# Shaping a minibinder against phosphoribosylanthranilate isomerase

Our target was phosphoribosylanthranilate isomerase, an enzyme of tryptophan biosynthesis, from a Saprospiraceae bacterium. The site lay mostly in loops and mixed aromatic with charged side chains.

Target sequence: MPAIKIKINKVNNLTDARYFAAMGADYLGFCCNLETERYCSPTRIKEITDWVEGPQFVLELDGWQSLEEIDTLLDFNLGQALHFGAFATYEDQFSLPVFKDIIFENMEQTNISNIDFPVVRSEKNYDSFTENEIDRLKQWISGKNVFLDIPVDGEMLRKMIETLPVYGLILRGGEEEKTGLKSFENLDAIFDILHEYNAE

Starting 81-residue binder: MSNETIAKIADILIEKLEKAAKDNDEAKEGLEVLRKNYPLFLSSSGYEYREEFKRFVKKMMKLFDDDDEEDKKELEKLLDE

Folding the sequences together gives this model.
């Protein structure tokens, strides 16, 4: 079975970045959206990435920026991929690999032909999915390089990877005050499961 | 932000983006994004979708004509609600 790829969203400090790299994350994402809590300036991204080896670095943009602003950001040479939010309206104009958020509720109607790594995103946790929703998800992701951005704890993660052909998983770098999925203790359990699965 | 406020914002966006879409492909794409996701914005309990919606609205306002300044001011007011 292929190893599940691991991408960490919204990394904003060196301690977290080193933790995730040590745990085998394939991608570390840095939020480049001004006026957001987890914003990470190009200077701060460089301060972090100079001390981290292993993962590829991803610049995360929700689609707010102009093309000129994105070009300016890219001139810093800080990332090896881009991650666009669900509402980004860009054409396929970049040579870097592209992650893009796809809202679960309308994923079947979304054109993904220009997206390297579709990211199916849901605010509800995996246990909240109905059997019909799980069947829809299974059918849609099969044979695609899809990352799942669905809230899970360790028990939900086991169910999910046993049921779905998961290519990649999104985890968040320290999201506070959400649904009890915020501590490194929960992340340790998640990584234990992923390492067990990936060792097979 | 209430569902009534989201509906008011969507009404203004549809009108102004339809005007701009006649010769602006980004406005056409914005309309498609809005129409496809509008029911989700009304049903979403998630804070993150609403913040992305606000940023989307701000981006779309940049595509309005200069003559639409009063509508831009109204949208800015609604976004603060």
């Amino acid at each position: 079975m292929p190893a599940i790829k691991i991408k960490i969203n919204k990394v904003n400090n060196l301690t977290d970045a080193r933790y995730f790299a040590a745990m085998g994350a394939d991608y570390l994402g840095f939020c480049c959206n001004l006026e957001t809590e987890r914003y990470c300036s190009p200077t701060r991204i460089k301060e972090i990435t100079d001390w981290v080896e292993g993962p590829q670095f991803v610049l995360e943009l929700d689609g707010w920026q102009s093309l000129e602003e994105i070009d300016t950001l890219l001139d810093f040479n800080l990332g090896q991929a881009l991650h666009f939010g669900a509402f980004a309206t860009y054409e396929d104009q970049f040579s870097l690999p592209v992650f893009k958020d796809i809202i679960f509720e309308n994923m079947e109607q979304t054109n993904i032909s220009n997206i390297d790594f579709p990211v199916v995103r849901s605010e509800k946790n995996y246990d909240s999915f109905t059997e019909n929703e799980i069947d829809r998800l299974k059918q849609w992701i099969s044979g695609k390089n899809v990352f799942l951005d669905i809230p899970v704890d360790g028990e939900m993660l086991r169910k999910m990877i046993e049921t779905l052909p998961v290519y990649g998983l999104i985890l968040r770098g320290g999201e506070e005050e959400k649904t009890g999925l915020k501590s490194f203790e929960n992340l340790d359990a998640i990584f234990d499961i992923l390492h067990e699965y990936n060792a097979e | 932000m209430s569902n009534e406020t989201i509906a008011k914002i969507a009404d203004i966006l549809i009108e102004k983006l339809e005007k701009a879409a006649k010769d602006n492909d980004e406005a056409k794409e914005g309309l498609e994004v809005l129409r496809k996701n509008y029911p989700l914005f009304l049903s979403s309990s998630g804070y993150e979708y609403r913040e992305e919606f606000k940023r989307f609205v701000k981006k779309m306002m940049k595509l309005f004509d200069d003559d639409d300044e009063e509508d831009k001011k109204e949208l800015e007011k609604l976004l603060d609600e």

At the outset, the binder's second helix rested on target Phe87 and Ile103, while its third reached target Asp62, Trp64, Arg121 and Glu123. Every structure and binding outcome here was computed rather than measured. We compared each variant with the template, meaning the best design up to that point.

## 1. p.Glu26Lys, p.Tyr49Thr and p.Lys59Glu

Together, these swaps were predicted to outperform the starting design. Binder Tyr49 had lain against target Ile103, Arg121 and Glu123. The smaller threonine met Phe87 and hydrogen-bonded to Arg121 and Glu123. Binder Lys26 and Glu59 only grazed target Trp64. No swap could be credited alone, and all three entered the template.

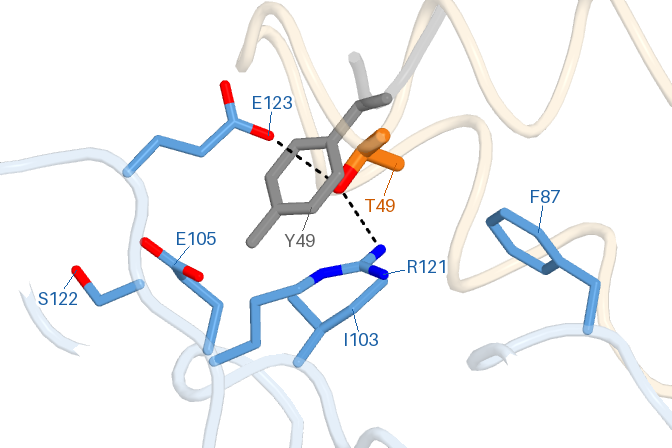
Here is p.Tyr49Thr, old side chain gray and new orange, with target residues including Phe87, Arg121 and Glu123 in blue. Only one of the repeated predictions is pictured each time, with dashes for its possible hydrogen bonds; the description keeps to bonds found in a majority of the models.

## 2. p.Tyr47Arg and p.Thr49Gln

This pair left modelled binding on par with the template. Binder Gln49 traded threonine's Phe87 contact and side-chain hydrogen bonds for packing against target Ile103, and position 47 lost its backbone bond to target Glu123. Why those losses cost so little was unclear. We kept neither swap.

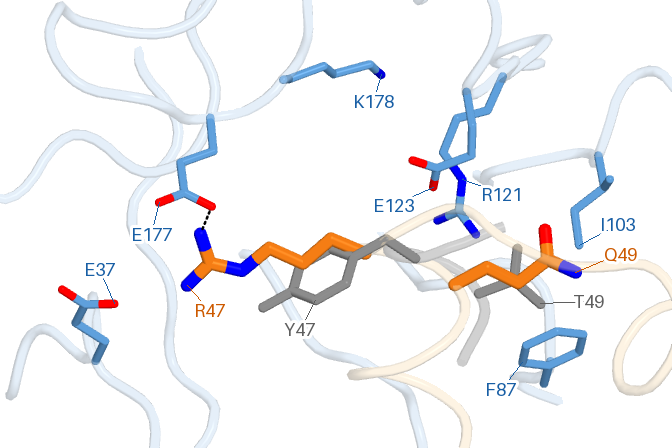
We see p.Thr49Gln and p.Tyr47Arg with target Phe87, Ile103, Arg121 and Glu123.

## 3. p.Asn37Ile and p.Glu48Arg

In the prediction, these swaps made the binder no more or less sticky. Binder position 37 still rested on target Phe87. Binder Arg48 exchanged a salt bridge to target Lys10 for bridges to Asp101 and Asp149, but approached Arg121 and Arg172, so attraction and repulsion may have cancelled. The template stood.

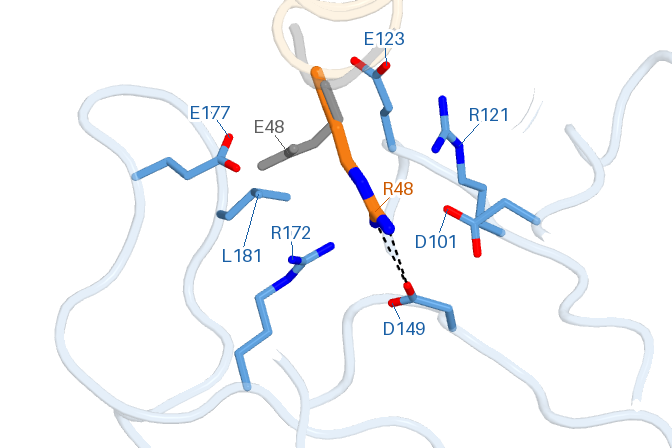
Here p.Glu48Arg appears among target Asp101, Arg121, Asp149 and Arg172.

## 4. p.Gly30Ala

It seemed that this swap left predicted affinity higher. Neither residue touched the target consistently, so contacts offered no explanation. Perhaps alanine steadied the binder's second helix while adding very little bulk. It joined the template.

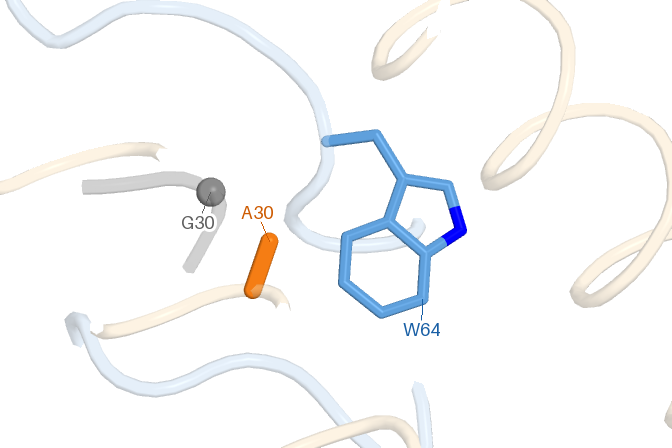
This view shows p.Gly30Ala with target Trp64.

## 5. p.Glu52Asp

This variant was predicted to underperform the template by a wide margin. Binder Glu52 had formed a salt bridge with target Arg121 and a hydrogen bond to the Ala86 backbone. Aspartate, one carbon shorter, kept the bridge, lost the bond, and sat near target Asp62 as well as Asp101. Reach apparently mattered, and glutamate stayed.

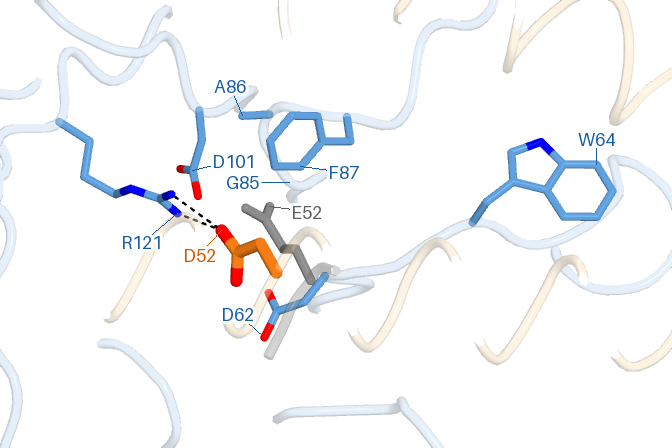
We see p.Glu52Asp among target Asp62, Ala86, Asp101 and Arg121.

## 6. p.Val33Ile, p.Asn37Ile and p.Glu52Phe

With these swaps, the binder was expected to be far looser. It could not be placed reliably on the target, so its contacts were unknown. Removing the polar anchor at binder Glu52 was a plausible cause, though three positions had changed. None carried forward.

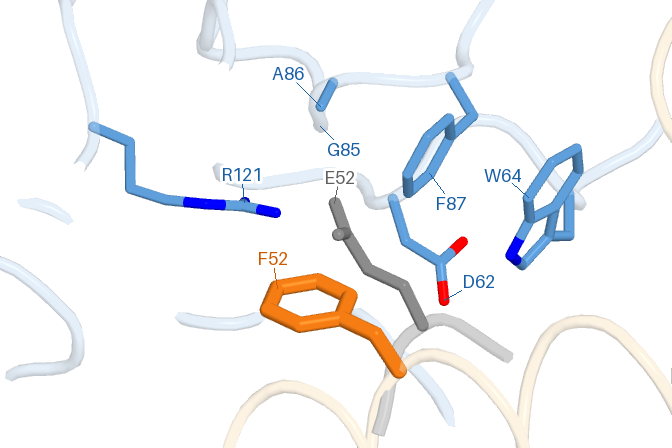
Laid onto the earlier pose, p.Glu52Phe appears with target Ala86, Phe87 and Arg121.

## 7. p.Tyr47Lys

This swap left the modelled binder about as sticky as before. Binder Tyr47 had only brushed target Glu123, while lysine made a backbone hydrogen bond to it, which suggested that the side chain contributed little. The template kept tyrosine.

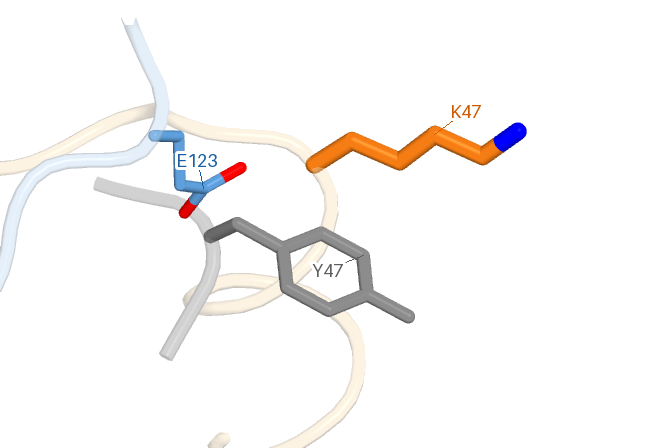
Here is p.Tyr47Lys beside target Glu123, with the old binder laid onto the new pose.

## 8. p.Val33Asn

Computed affinity appeared higher after this swap. Binder Val33 had simply leaned on target Trp64. Asparagine preserved that contact, added Ala88, and hydrogen-bonded to the backbone of Phe87 and Thr89. Its amide probably suited this loop because loops often leave backbone groups free to pair. We carried it forward.

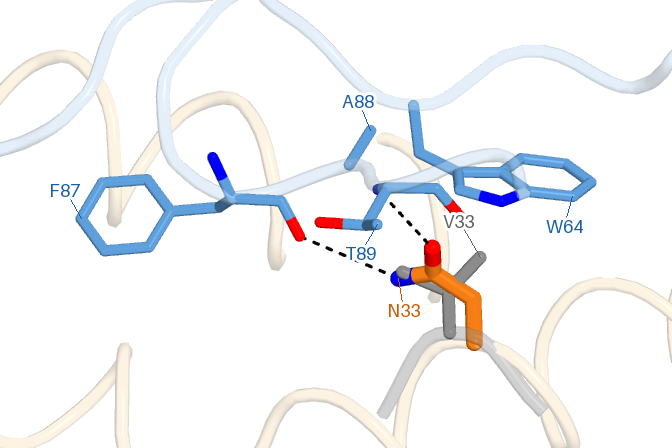
With the old binder laid onto the new pose, p.Val33Asn appears by target Trp64, Phe87, Ala88 and Thr89.

## 9. p.Ser44Ala and p.Glu59Asn

This pair outperformed the template in the prediction. Binder Ala44 settled against target Phe87, which serine had scarcely reached. Binder Glu59 had sat near the like-charged target Glu35, whereas neutral asparagine packed against Trp64 and bonded to its backbone. Either change could have helped, and both were kept.

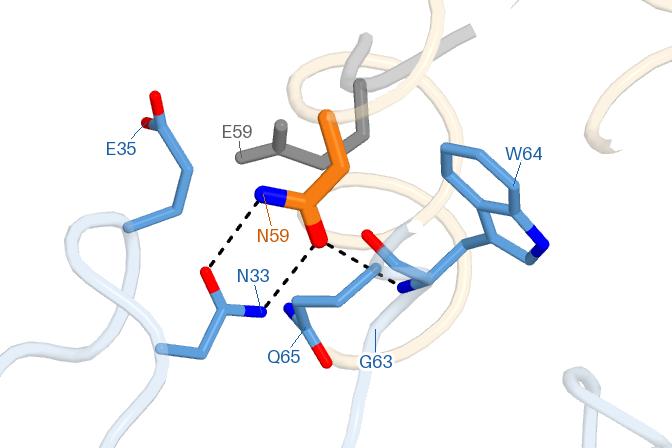
We see p.Glu59Asn with target Asn33, Glu35 and Trp64.

## 10. p.Leu63Arg

The prediction here was a much looser binder. Both side chains lay against target Trp64, so the contacts did not explain the drop. Possibly a charge was costly to shield from water where leucine had fitted comfortably. Leucine stayed.

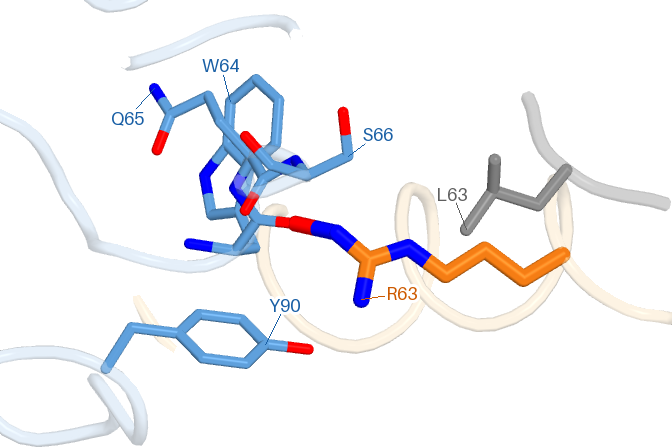
This view shows p.Leu63Arg near target Trp64, Gln65 and Ser66.

## 11. p.Asn33Met, p.Ser43Thr and p.Glu52Tyr

These swaps rendered the modelled binder far less sticky. Binder Met33 lost the bonds to the target's Phe87 and Thr89 backbone. Binder Tyr52 hydrogen-bonded to target Asp101 and Arg121 but gave up the salt bridge and the Ala86 bond, while binder Thr43 still bonded to target Asn106. Either lost anchor might have been responsible. The template stood.

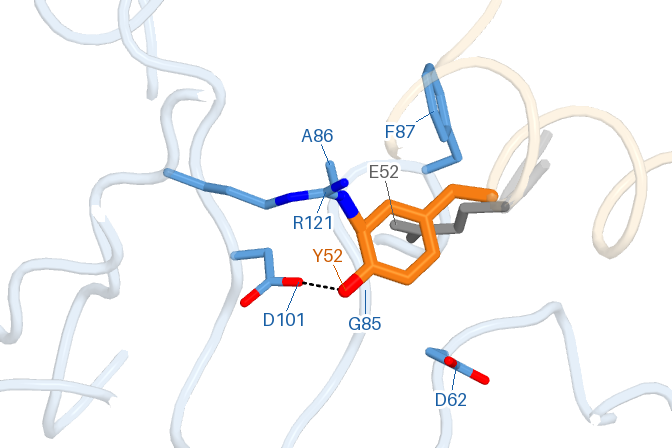
Here p.Glu52Tyr appears among target Asp62, Phe87, Asp101 and Arg121.

## 12. p.Phe41Met and p.Thr49Asp

This pair seemed to leave predicted affinity much lower. Binder Met41 only skimmed target Phe87, and binder Asp49 lost threonine's packing and its bonds to target Arg121 and Glu123. An acid near Glu123 may have been unwelcome, though this variant could not separate the swaps. It was set aside.

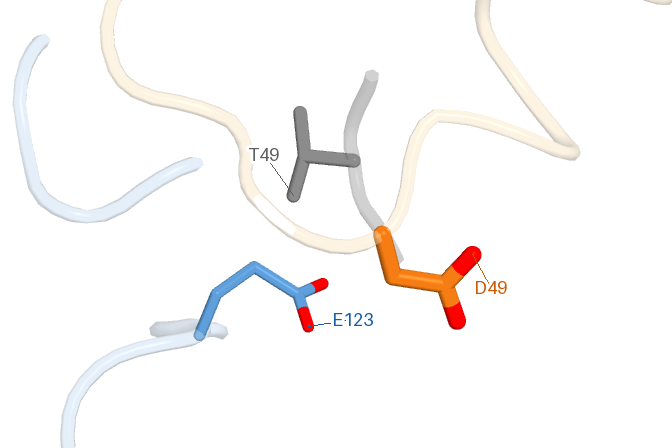
We see p.Thr49Asp and target Glu123, with the old binder laid onto the new pose.

## 13. p.Gly46Val

This swap was predicted to fall far short of the template. Binder Gly46 had hardly met the target. Valine gained contacts with target Ile103 and Arg121, but binder Asn33 and Asn37 lost hydrogen bonds to target Phe87 and Thr89. A branched residue in this loop may have shifted the neighbouring helix. Glycine stayed.

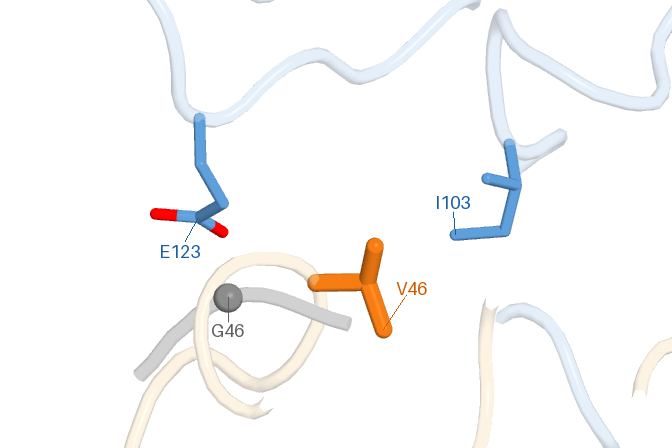
This view shows p.Gly46Val with target Ile103 and Glu123.

## 14. p.Ala30Leu

Binding was computed to be much looser with this swap. By now binder Ala30 rested on target Trp64. Leucine did too, but binder Glu29 lost that contact and binder Lys26 lost its salt bridge to target Glu68. The extra bulk probably crowded them away, and alanine remained.

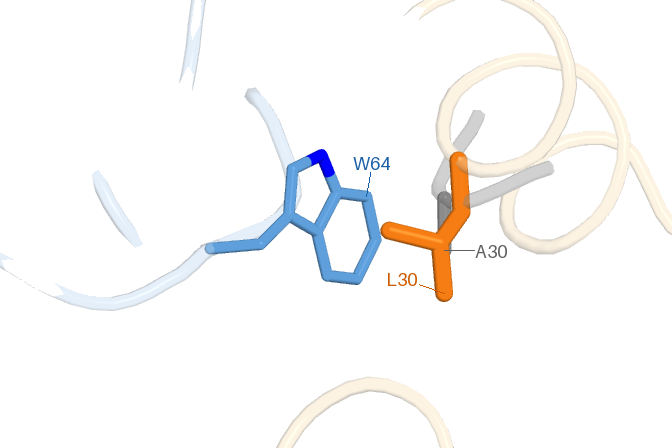
Here is p.Ala30Leu beside target Trp64.

## 15. p.Ser45Ala

This swap made the binder less sticky in the prediction. Binder Ser45 had just grazed target Glu123, and alanine made no lasting contact. Yet binder Tyr47 and Thr49 lost hydrogen bonds to target Glu123 and Arg121, respectively, suggesting that serine had helped shape the loop. We retained serine.

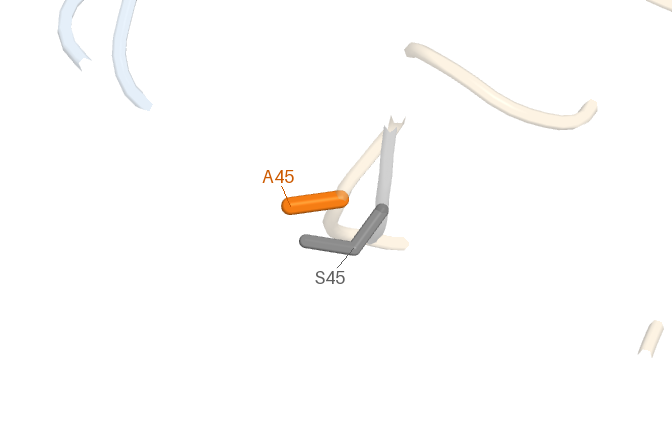
We see p.Ser45Ala, with no target residue near enough to draw.

## 16. p.Phe41Met and p.Phe56Val

It appeared that these swaps left predicted affinity higher. Both smaller side chains still met target Phe87, and binder Val56 kept target Gly63 while releasing Trp64. Binder Lys36, Asn37 and Leu40 gained packing on target Thr89, Phe87 and Ile103, respectively, although binder Ser43 and Ala44 lost contacts. Trimming two rings may have let the second helix resettle. Both swaps were kept, with neither credited alone.

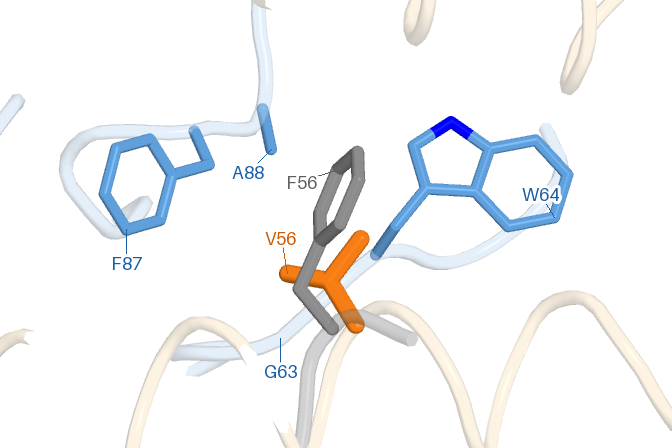
This view shows p.Phe56Val with target Gly63, Trp64, Phe87 and Ala88.

## What this target wanted

Variant 16 was the overall best, predicted to bind far better than the start. It carried p.Glu26Lys, p.Gly30Ala, p.Val33Asn, p.Phe41Met, p.Ser44Ala, p.Tyr49Thr, p.Phe56Val and p.Lys59Asn.

Final sequence: MSNETIAKIADILIEKLEKAAKDNDKAKEALENLRKNYPLMLSASGYETREEFKRVVKNMMKLFDDDDEEDKKELEKLLDE

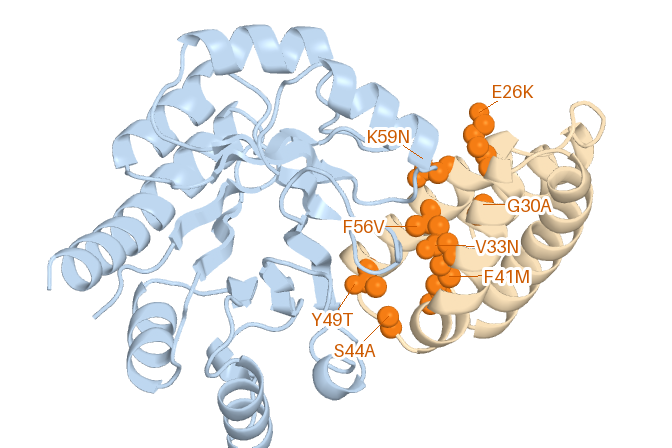
The whole final complex shows the target in pale blue, the binder in pale orange, and side chains changed from the start as orange spheres.

So what did the predictions favor? First came nonpolar cover for two target rings: binder Ala30, Met60 and Leu63 on Trp64, and binder Leu40, Met41, Phe53 and Val56 on Phe87.

Around that cover, they favored well-placed polar groups. In the binder, that meant asparagines at 33 and 59 to pair with target loop backbone, threonine at 49 for target Arg121 and Glu123, and glutamate at 52, long enough to reach both target Ala86 and Arg121. Binder positions 47 and 48 appeared more tolerant.

The predictions argued against shortening binder Glu52, putting a bulky residue at 30 or arginine at 63, and disturbing the loop at Ser45 and Gly46. Aromatics at 52 and aspartate at 49 also fared poorly, though they were only tried alongside other swaps.